# Replacements in a minibinder against a molybdopterin synthase sulfur carrier subunit

The target was the molybdopterin synthase sulfur carrier subunit from Verrucomicrobiota.

Target sequence: MHILYFAHARLAVGASEDSLFSAEPLTQDEFWHLLTCRHPALLSLQTSCRLSKNCHFLQTGQMIDPDDEVAILPPVSGG

Starting binder sequence: GLSPADERARNKQQLKDAIDDRKKINRVLAAMAKEVKSSSGPDVSIFYSNVKYSGQLAQRIKDLKKALA

Predicted structure:
């Protein structure tokens, strides 16, 4: 799957894009586990970020497929 | 610190990165804008937060272009 990092997530990773390989669809919890293992700096952002799946808001219960584009969308300043 | 040539090269790379990042976030936002009218709560807040991020990138691009002029 292809990953896009924005705002504070981009700063935390130090890159704007990434790739994560999975043979099977992932739950959102599994996706975050693998991502934070690769980029521990994202651990503090996990609870505040939303994910997109192919430019659509990822809904509760939706899986992330191996060929998806996933965007990491943090809240941006002003709280 | 950096020589004038090195500083200009850094600014050119930062400008390219900011332009590329803004293109990416705007593509995602344009698609999500179609959903936001039928959404509520946290999705709307995150959407407008990232619209704000896109505007911050636009200002950064303007500032970098001025610095490179």
């Amino acid at each position: 799957m292809h990953i896009l990092y924005f705002a504070h997530a981009r700063l935390a990773v130090g890159a704007s894009e990434d790739s994560l390989f999975s043979a099977e669809p992932l739950t959102q919890d599994e996706f975050w586990h693998l991502l934070t293992c690769r980029h521990p700096a994202l651990l503090s952002l996990q609870t505040s970020c939303r994910l997109s799946k192919n430019c659509h808001f990822l809904q509760t219960g939706q899986m992330i497929d191996p060929d998806d584009e996933v965007a990491i969308l943090p809240p941006v300043s002003g709280g | 610190g950096l020589s004038p040539a090195d500083e200009r090269a850094r600014n050119k790379q930062q400008l390219k990165d900011a332009i590329d990042d803004r293109k990416k976030i705007n593509r995602v936002l344009a698609a999500m804008a179609k959903e936001v009218k039928s959404s509520s709560g946290p999705d709307v807040s995150i959407f407008y937060s990232n619209v704000k991020y896109s505007g911050q990138l636009a200002q950064r691009i303007k500032d970098l272009k001025k610095a490179l002029a």

All structures and outcomes here were computed, and none was measured in an experiment.

## R27S

R27, on the binder's first helix, formed a salt bridge with target E69 and was replaced by serine. The variant was predicted to bind more weakly than the starting design. S27 held no steady contact with the target, probably because a short, neutral side chain could neither reach E69 nor complement its charge. R27 was kept.

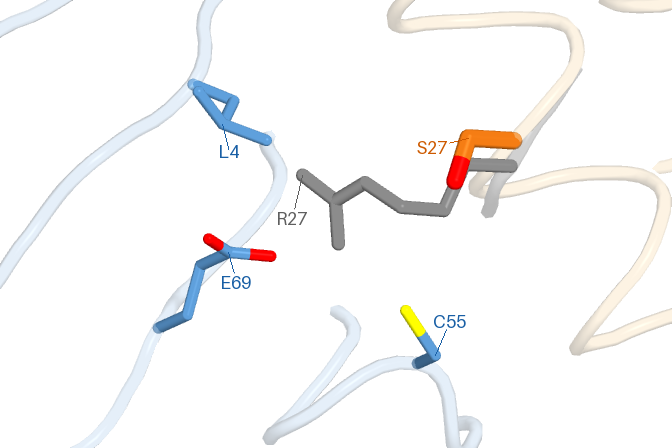
R27S near target L4, C55 and E69, with the old side chain gray, the new one orange and target residues blue. In every panel, a dashed line is a polar contact in that particular model; the text counts only contacts that most of the models share.

## R27E

The same arginine, paired with target E69, was changed to glutamate. Predicted affinity fell. Binder E27 found no stable partner, and binder K24 lost its hydrogen bond to target S16. As with serine, the missing salt bridge was the likely cost, perhaps joined here by repulsion from E69. The starting sequence remained the working design.

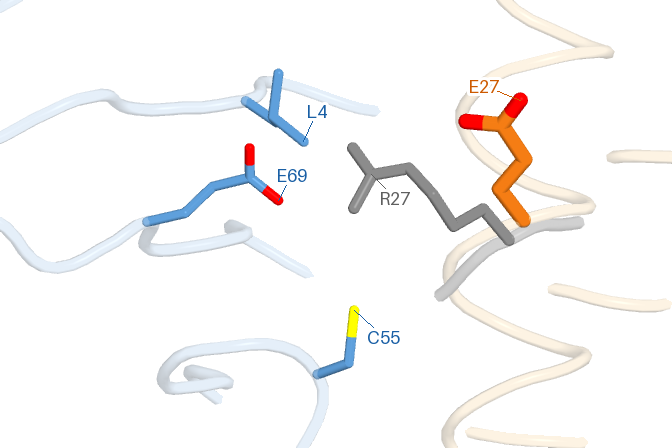
R27E with target L4, C55 and E69.

## N50Y

On the binder's second helix, N50 rested against target L73 and hydrogen-bonded to the backbone of P74. With tyrosine in its place, modelled engagement of the target intensified. Y50 preserved these contacts and also reached target F6 and V76, suggesting that its ring covered more of this hydrophobic patch. Contacts shifted elsewhere too: binder D20 gained a hydrogen bond to target S16, while binder D21 lost its salt bridge to target R10. N50Y entered the working design.

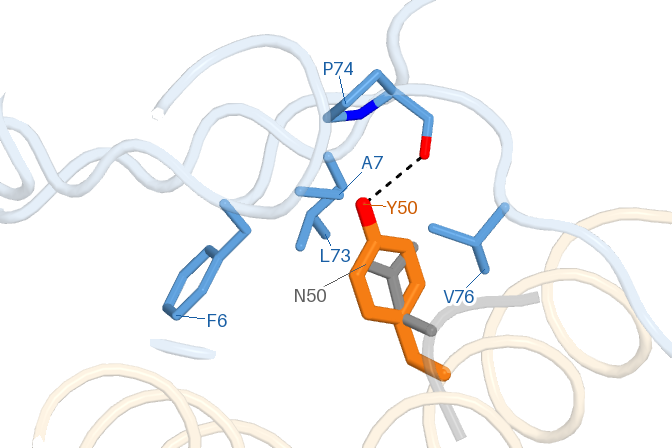
N50Y with target F6, A7, L73, P74 and V76.

## I46E

Binder I46, on the second helix, lay against target R50 and F57. Upon I46E, the complex was predicted to form much less readily. E46 made a salt bridge with R50 but no longer touched F57, which also lost contact with binder F47. The new charge pair apparently could not repay the loss of nonpolar packing around that ring, and I46 stayed.

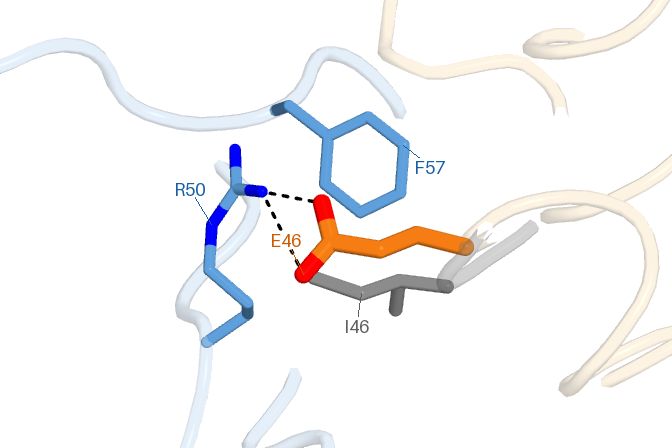
I46E with target R50 and F57.

## K52M

Methionine replaced K52, a second-helix binder residue that touched target G78. The change seemed not to matter for predicted binding. M52 made no lasting target contact, so the lysine's contact with the target's tail had probably contributed little. The working design kept K52.

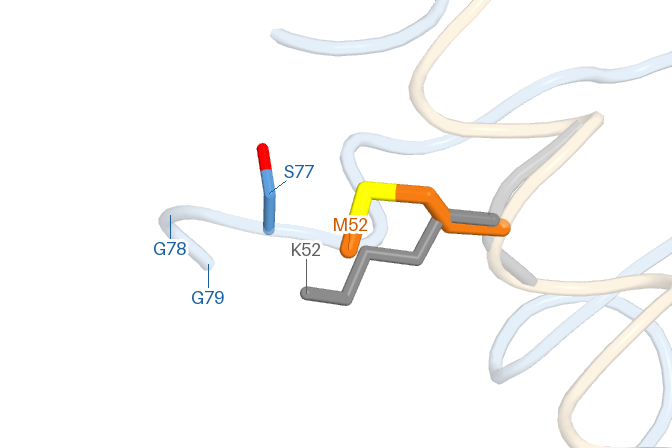
K52M with target S77, G78 and G79.

## M32W

Binder M32, on the first helix, sat against target C55 and F57 and was exchanged for tryptophan. Compared with the working design, the variant was predicted to bind far more weakly. W32 retained those neighbours, added target S52 and L73, and hydrogen-bonded to the backbone of C55. These gains did not explain the result, although binder F47 lost contact with target F57, possibly through crowding by the bulky indole. M32 was retained.

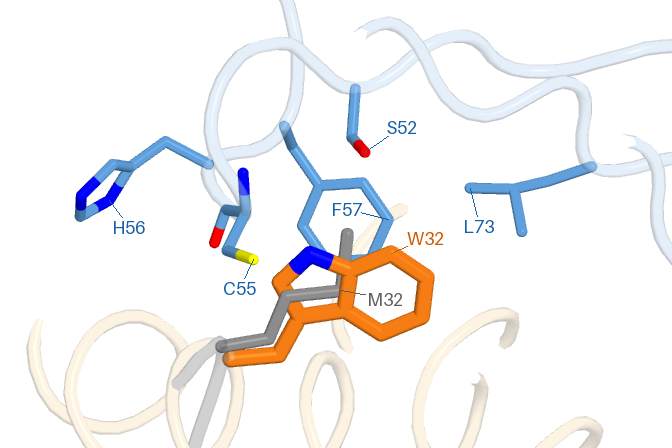
M32W with target S52, C55, H56, F57 and L73.

## Y50I

Isoleucine replaced binder Y50, which contacted target F6, L73 and V76 and hydrogen-bonded to the P74 backbone. Computed affinity dropped sharply. I50 touched only L73. Hydrophobicity alone seemed insufficient without the tyrosine's reach and hydrogen bond, and the replacement was set aside.

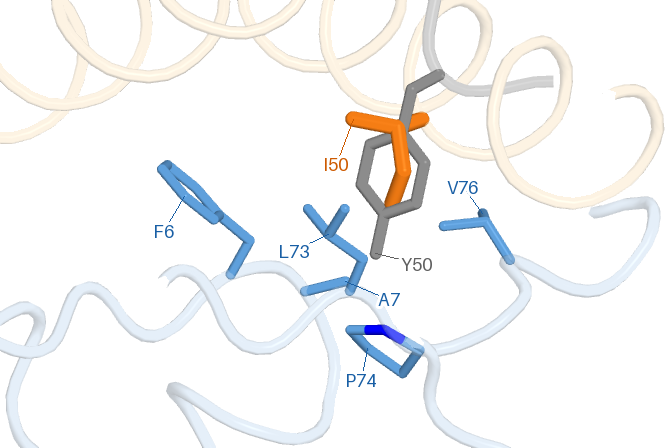
Y50I with target F6, A7, L73, P74 and V76.

## D17E

Binder D17, on the first helix, formed a salt bridge with target R10 and was lengthened to glutamate. Predicted engagement remained essentially unchanged. The new side chain only grazed R10, and binder D20 lost its hydrogen bond to target S16, suggesting that neither polar link carried much weight. D17 stayed.

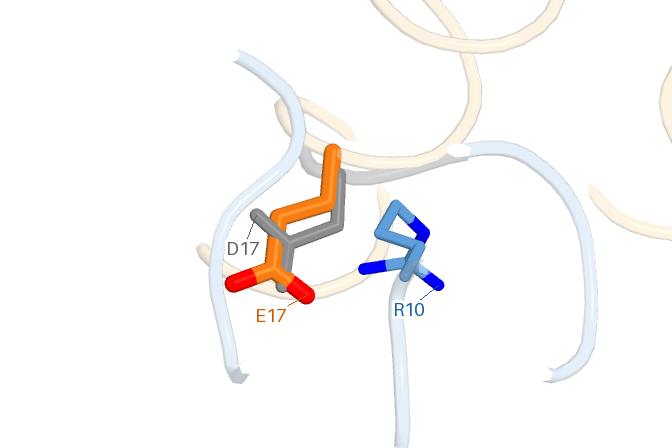
D17E with target R10.

## D21S

One helical turn along, binder D21 lay against target R10 without a salt bridge in the working design. Upon its replacement by serine, the complex was expected to form more readily. S21 hydrogen-bonded to R10, and binder K24 gained contact with target L4. A small hydroxyl group may have suited the geometry beside the arginine better than an unpaired carboxylate. D21S was carried forward with N50Y.

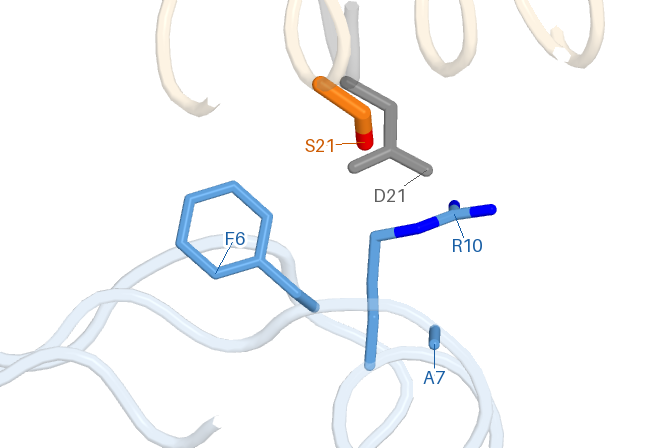
D21S with target F6, A7 and R10.

## A31R

Binder A31, on the first helix, touched target C55. Replacing it with arginine appeared to make no real difference to predicted binding. R31 still contacted only C55, so its extra length and charge probably extended into solvent. The working design kept alanine.

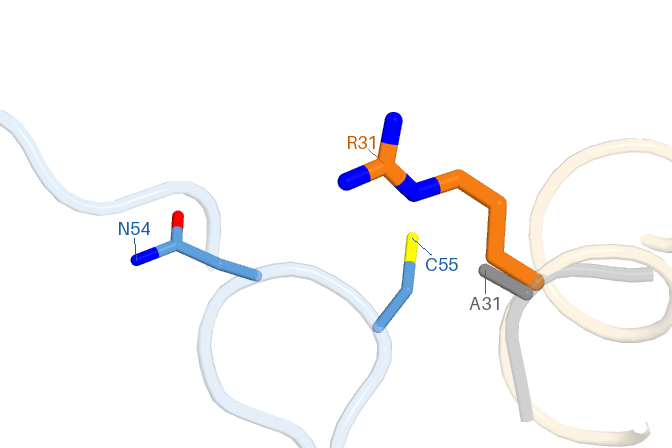
A31R with target N54 and C55.

## Y50V

Binder Y50, now in contact with target L73 and V76 and still bonded to the P74 backbone, was changed to valine. The variant was predicted to bind far more weakly than the working design. It could not be placed reliably on the target, so its contacts offered no explanation, though valine's short side chain was a plausible cause. Y50 was kept.

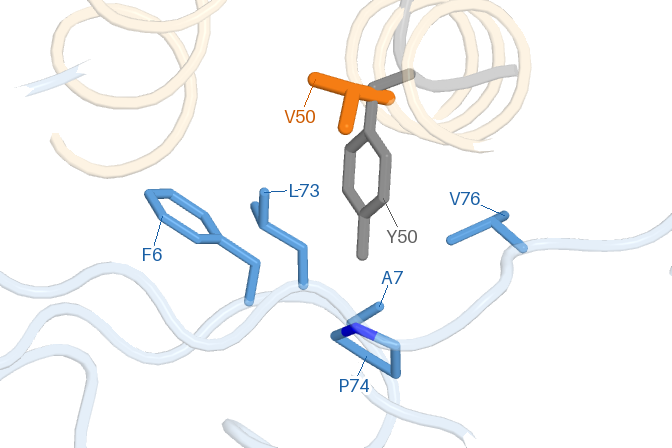
Y50V with target F6, A7, L73, P74 and V76.

## K52Y

Tyrosine replaced binder K52, which had no persistent target contact in the current working design. Predicted affinity was about the same. Y52 leaned on target G78 and G79, but these terminal glycines were likely too mobile, and offered too little surface, to act as an anchor. The replacement was not adopted.

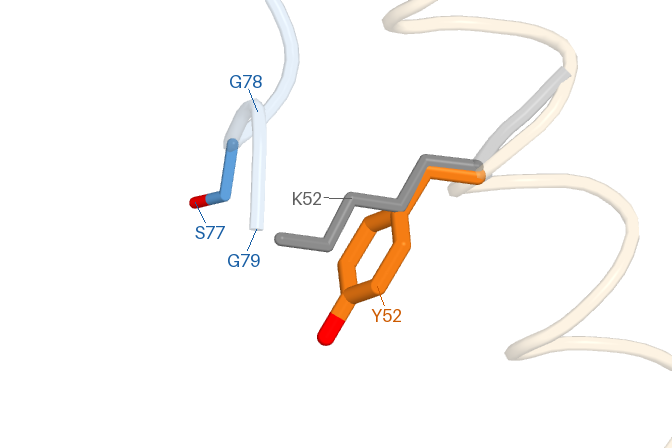
K52Y with target S77, G78 and G79.

## F47V

Binder F47, on the second helix, packed against target F57 and was shortened to valine. Modelled engagement waned markedly. V47 still touched F57, but binder M32 shifted from target C55 to L73, and binder E35 lost its hydrogen bond to target H56. The larger ring may have supported the surrounding interface in a way valine could not. F47 remained.

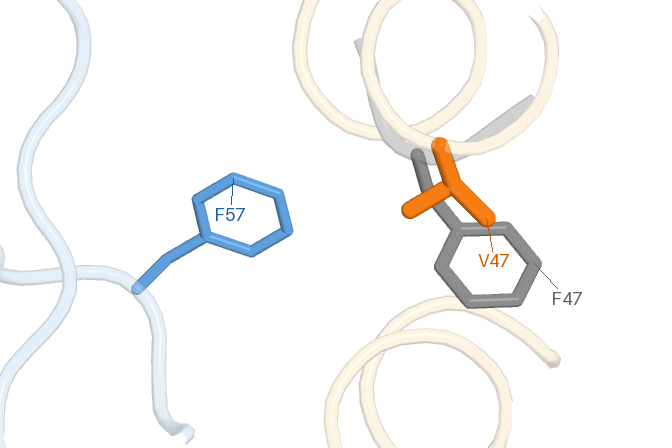
F47V with target F57.

## Y50G

Glycine replaced binder Y50, the partner of target L73, V76 and the P74 backbone. The complex was predicted to form far less readily. G50 had no stable target contact, and nearby gains, including a hydrogen bond from binder S49 to the target V76 backbone, did not compensate. Removing the side chain probably left the patch uncovered and may also have loosened the helix. The working design was unchanged.

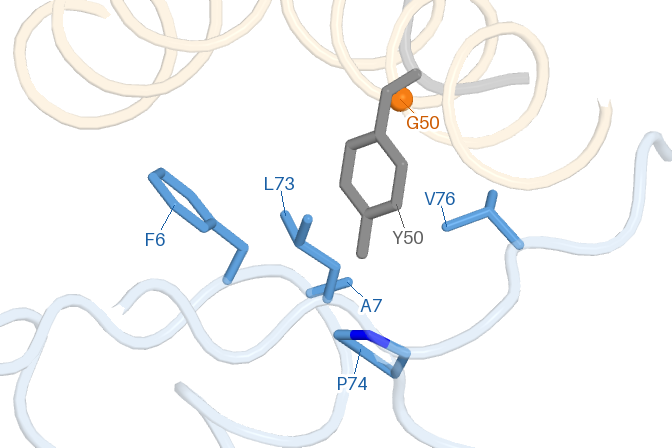
Y50G with target F6, A7, L73, P74 and V76.

## Y50L

The same binder tyrosine, spanning target L73, P74 and V76, was exchanged for leucine. This seemed to hurt predicted binding greatly. Like isoleucine, L50 reached only L73. Because leucine is well suited to helices, the result pointed to lost reach and contacts more than to helix instability. Tyrosine again stayed.

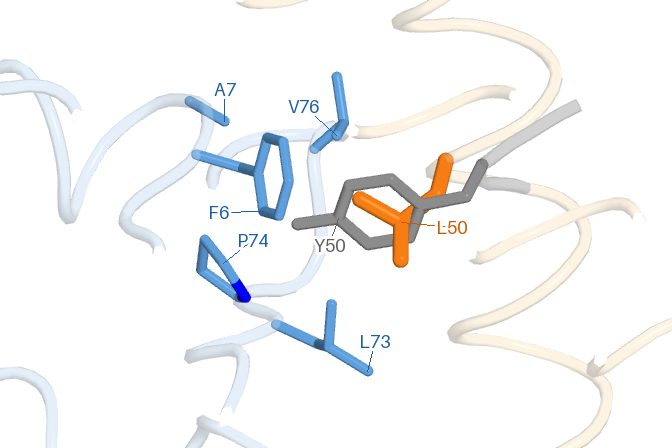
Y50L with target F6, A7, L73, P74 and V76.

## S39F

S39, in the loop between the binder's helices, had no regular contact with the target and was replaced by phenylalanine. The variant was predicted to bind more tightly than the working design. F39 settled against target F57, joining binder M32, D43 and I46 around that ring. The added aromatic packing apparently outweighed losses elsewhere, including the hydrogen bond from binder E35 to the target F57 backbone. S39F joined the working design.

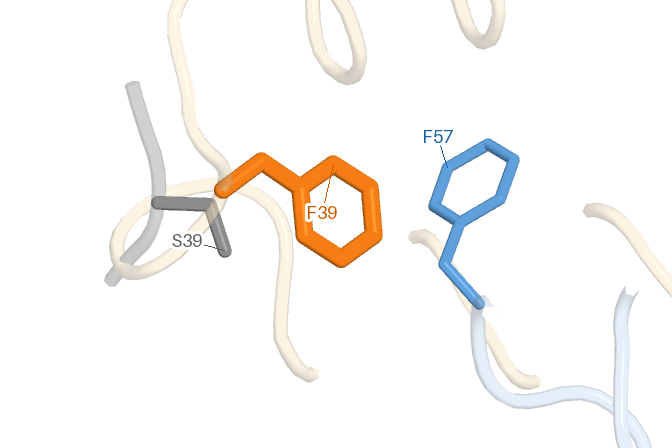
S39F with target F57.

## Y50Q

Glutamine replaced binder Y50, which still lay against target L73 and V76 and bonded to the P74 backbone. Computed affinity was greatly reduced. Q50 kept the L73 contact and the hydrogen bond but missed V76, much like the original asparagine. This suggested that the hydrogen bond was not enough without the broad aromatic ring. Y50 was retained.

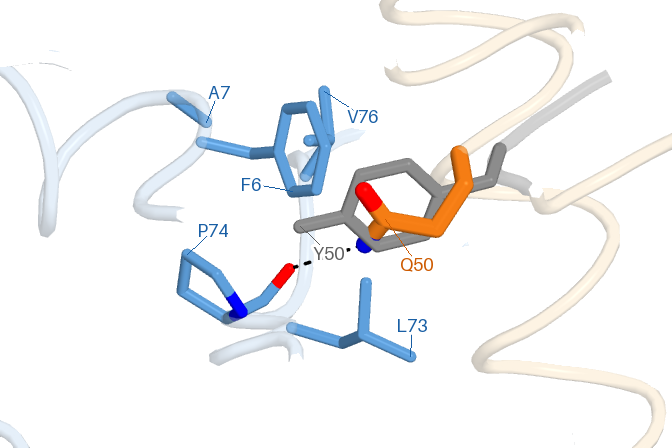
Y50Q with target F6, A7, L73, P74 and V76.

## D43S

Binder D43, early in the second helix, formed a salt bridge with target R50 and touched target F57. With serine there, predicted engagement waned. S43 kept the F57 contact and hydrogen-bonded to R50, but a neutral hydroxyl was probably a poorer partner for this arginine than the carboxylate had been. D43 was kept.

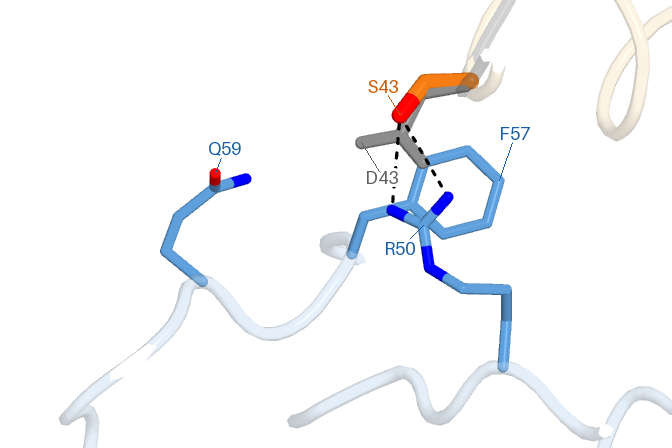
D43S with target R50, F57 and Q59.

## D21S+S39F+N50Y

The best design overall carried D21S+S39F+N50Y. It was predicted to bind far better than the start, and its interface was modelled with confidence.

Final binder sequence: GLSPADERARNKQQLKDAIDSRKKINRVLAAMAKEVKSFSGPDVSIFYSYVKYSGQLAQRIKDLKKALA

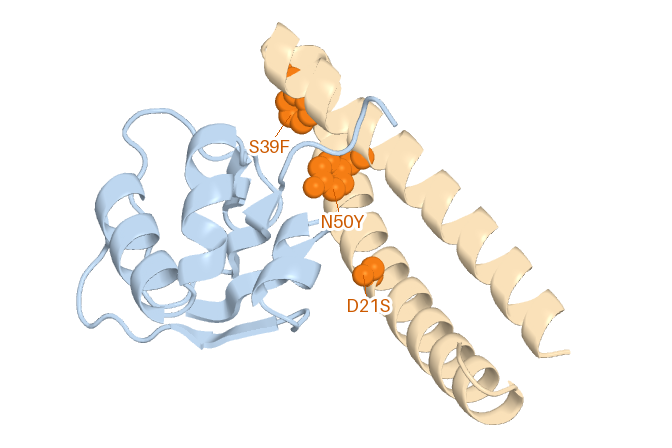
The whole final complex, with the target pale blue, the binder pale orange and the side chains of D21S+S39F+N50Y as orange spheres.

The predictions favored aromatic and nonpolar packing in two regions of the target. Against target L73, P74 and V76, binder position 50 did best with tyrosine, which combined broad packing with a hydrogen bond to the backbone. Around target F57, they favored binder F39, M32, I46 and F47, although F47 made no steady direct contact in the final model. Binder K24 and I25 against target F6, and binder Y53 against target A7 and V76, also lined the interface but were never varied.

Polar preferences depended on the site. Binder R27 opposite target E69 and binder D43 opposite target R50 were favored as charge pairs, whereas binder position 21 did better with a hydrogen-bonding serine beside target R10. Binder positions 17, 31 and 52 were indifferent to the replacements tried.

On the binder, the predictions argued against smaller, nonaromatic residues at 50, valine at 47, glutamate at 46, tryptophan at 32, and giving up the salt bridges at 27 or 43. They favored added contacts only where the existing packing around target F57 was preserved.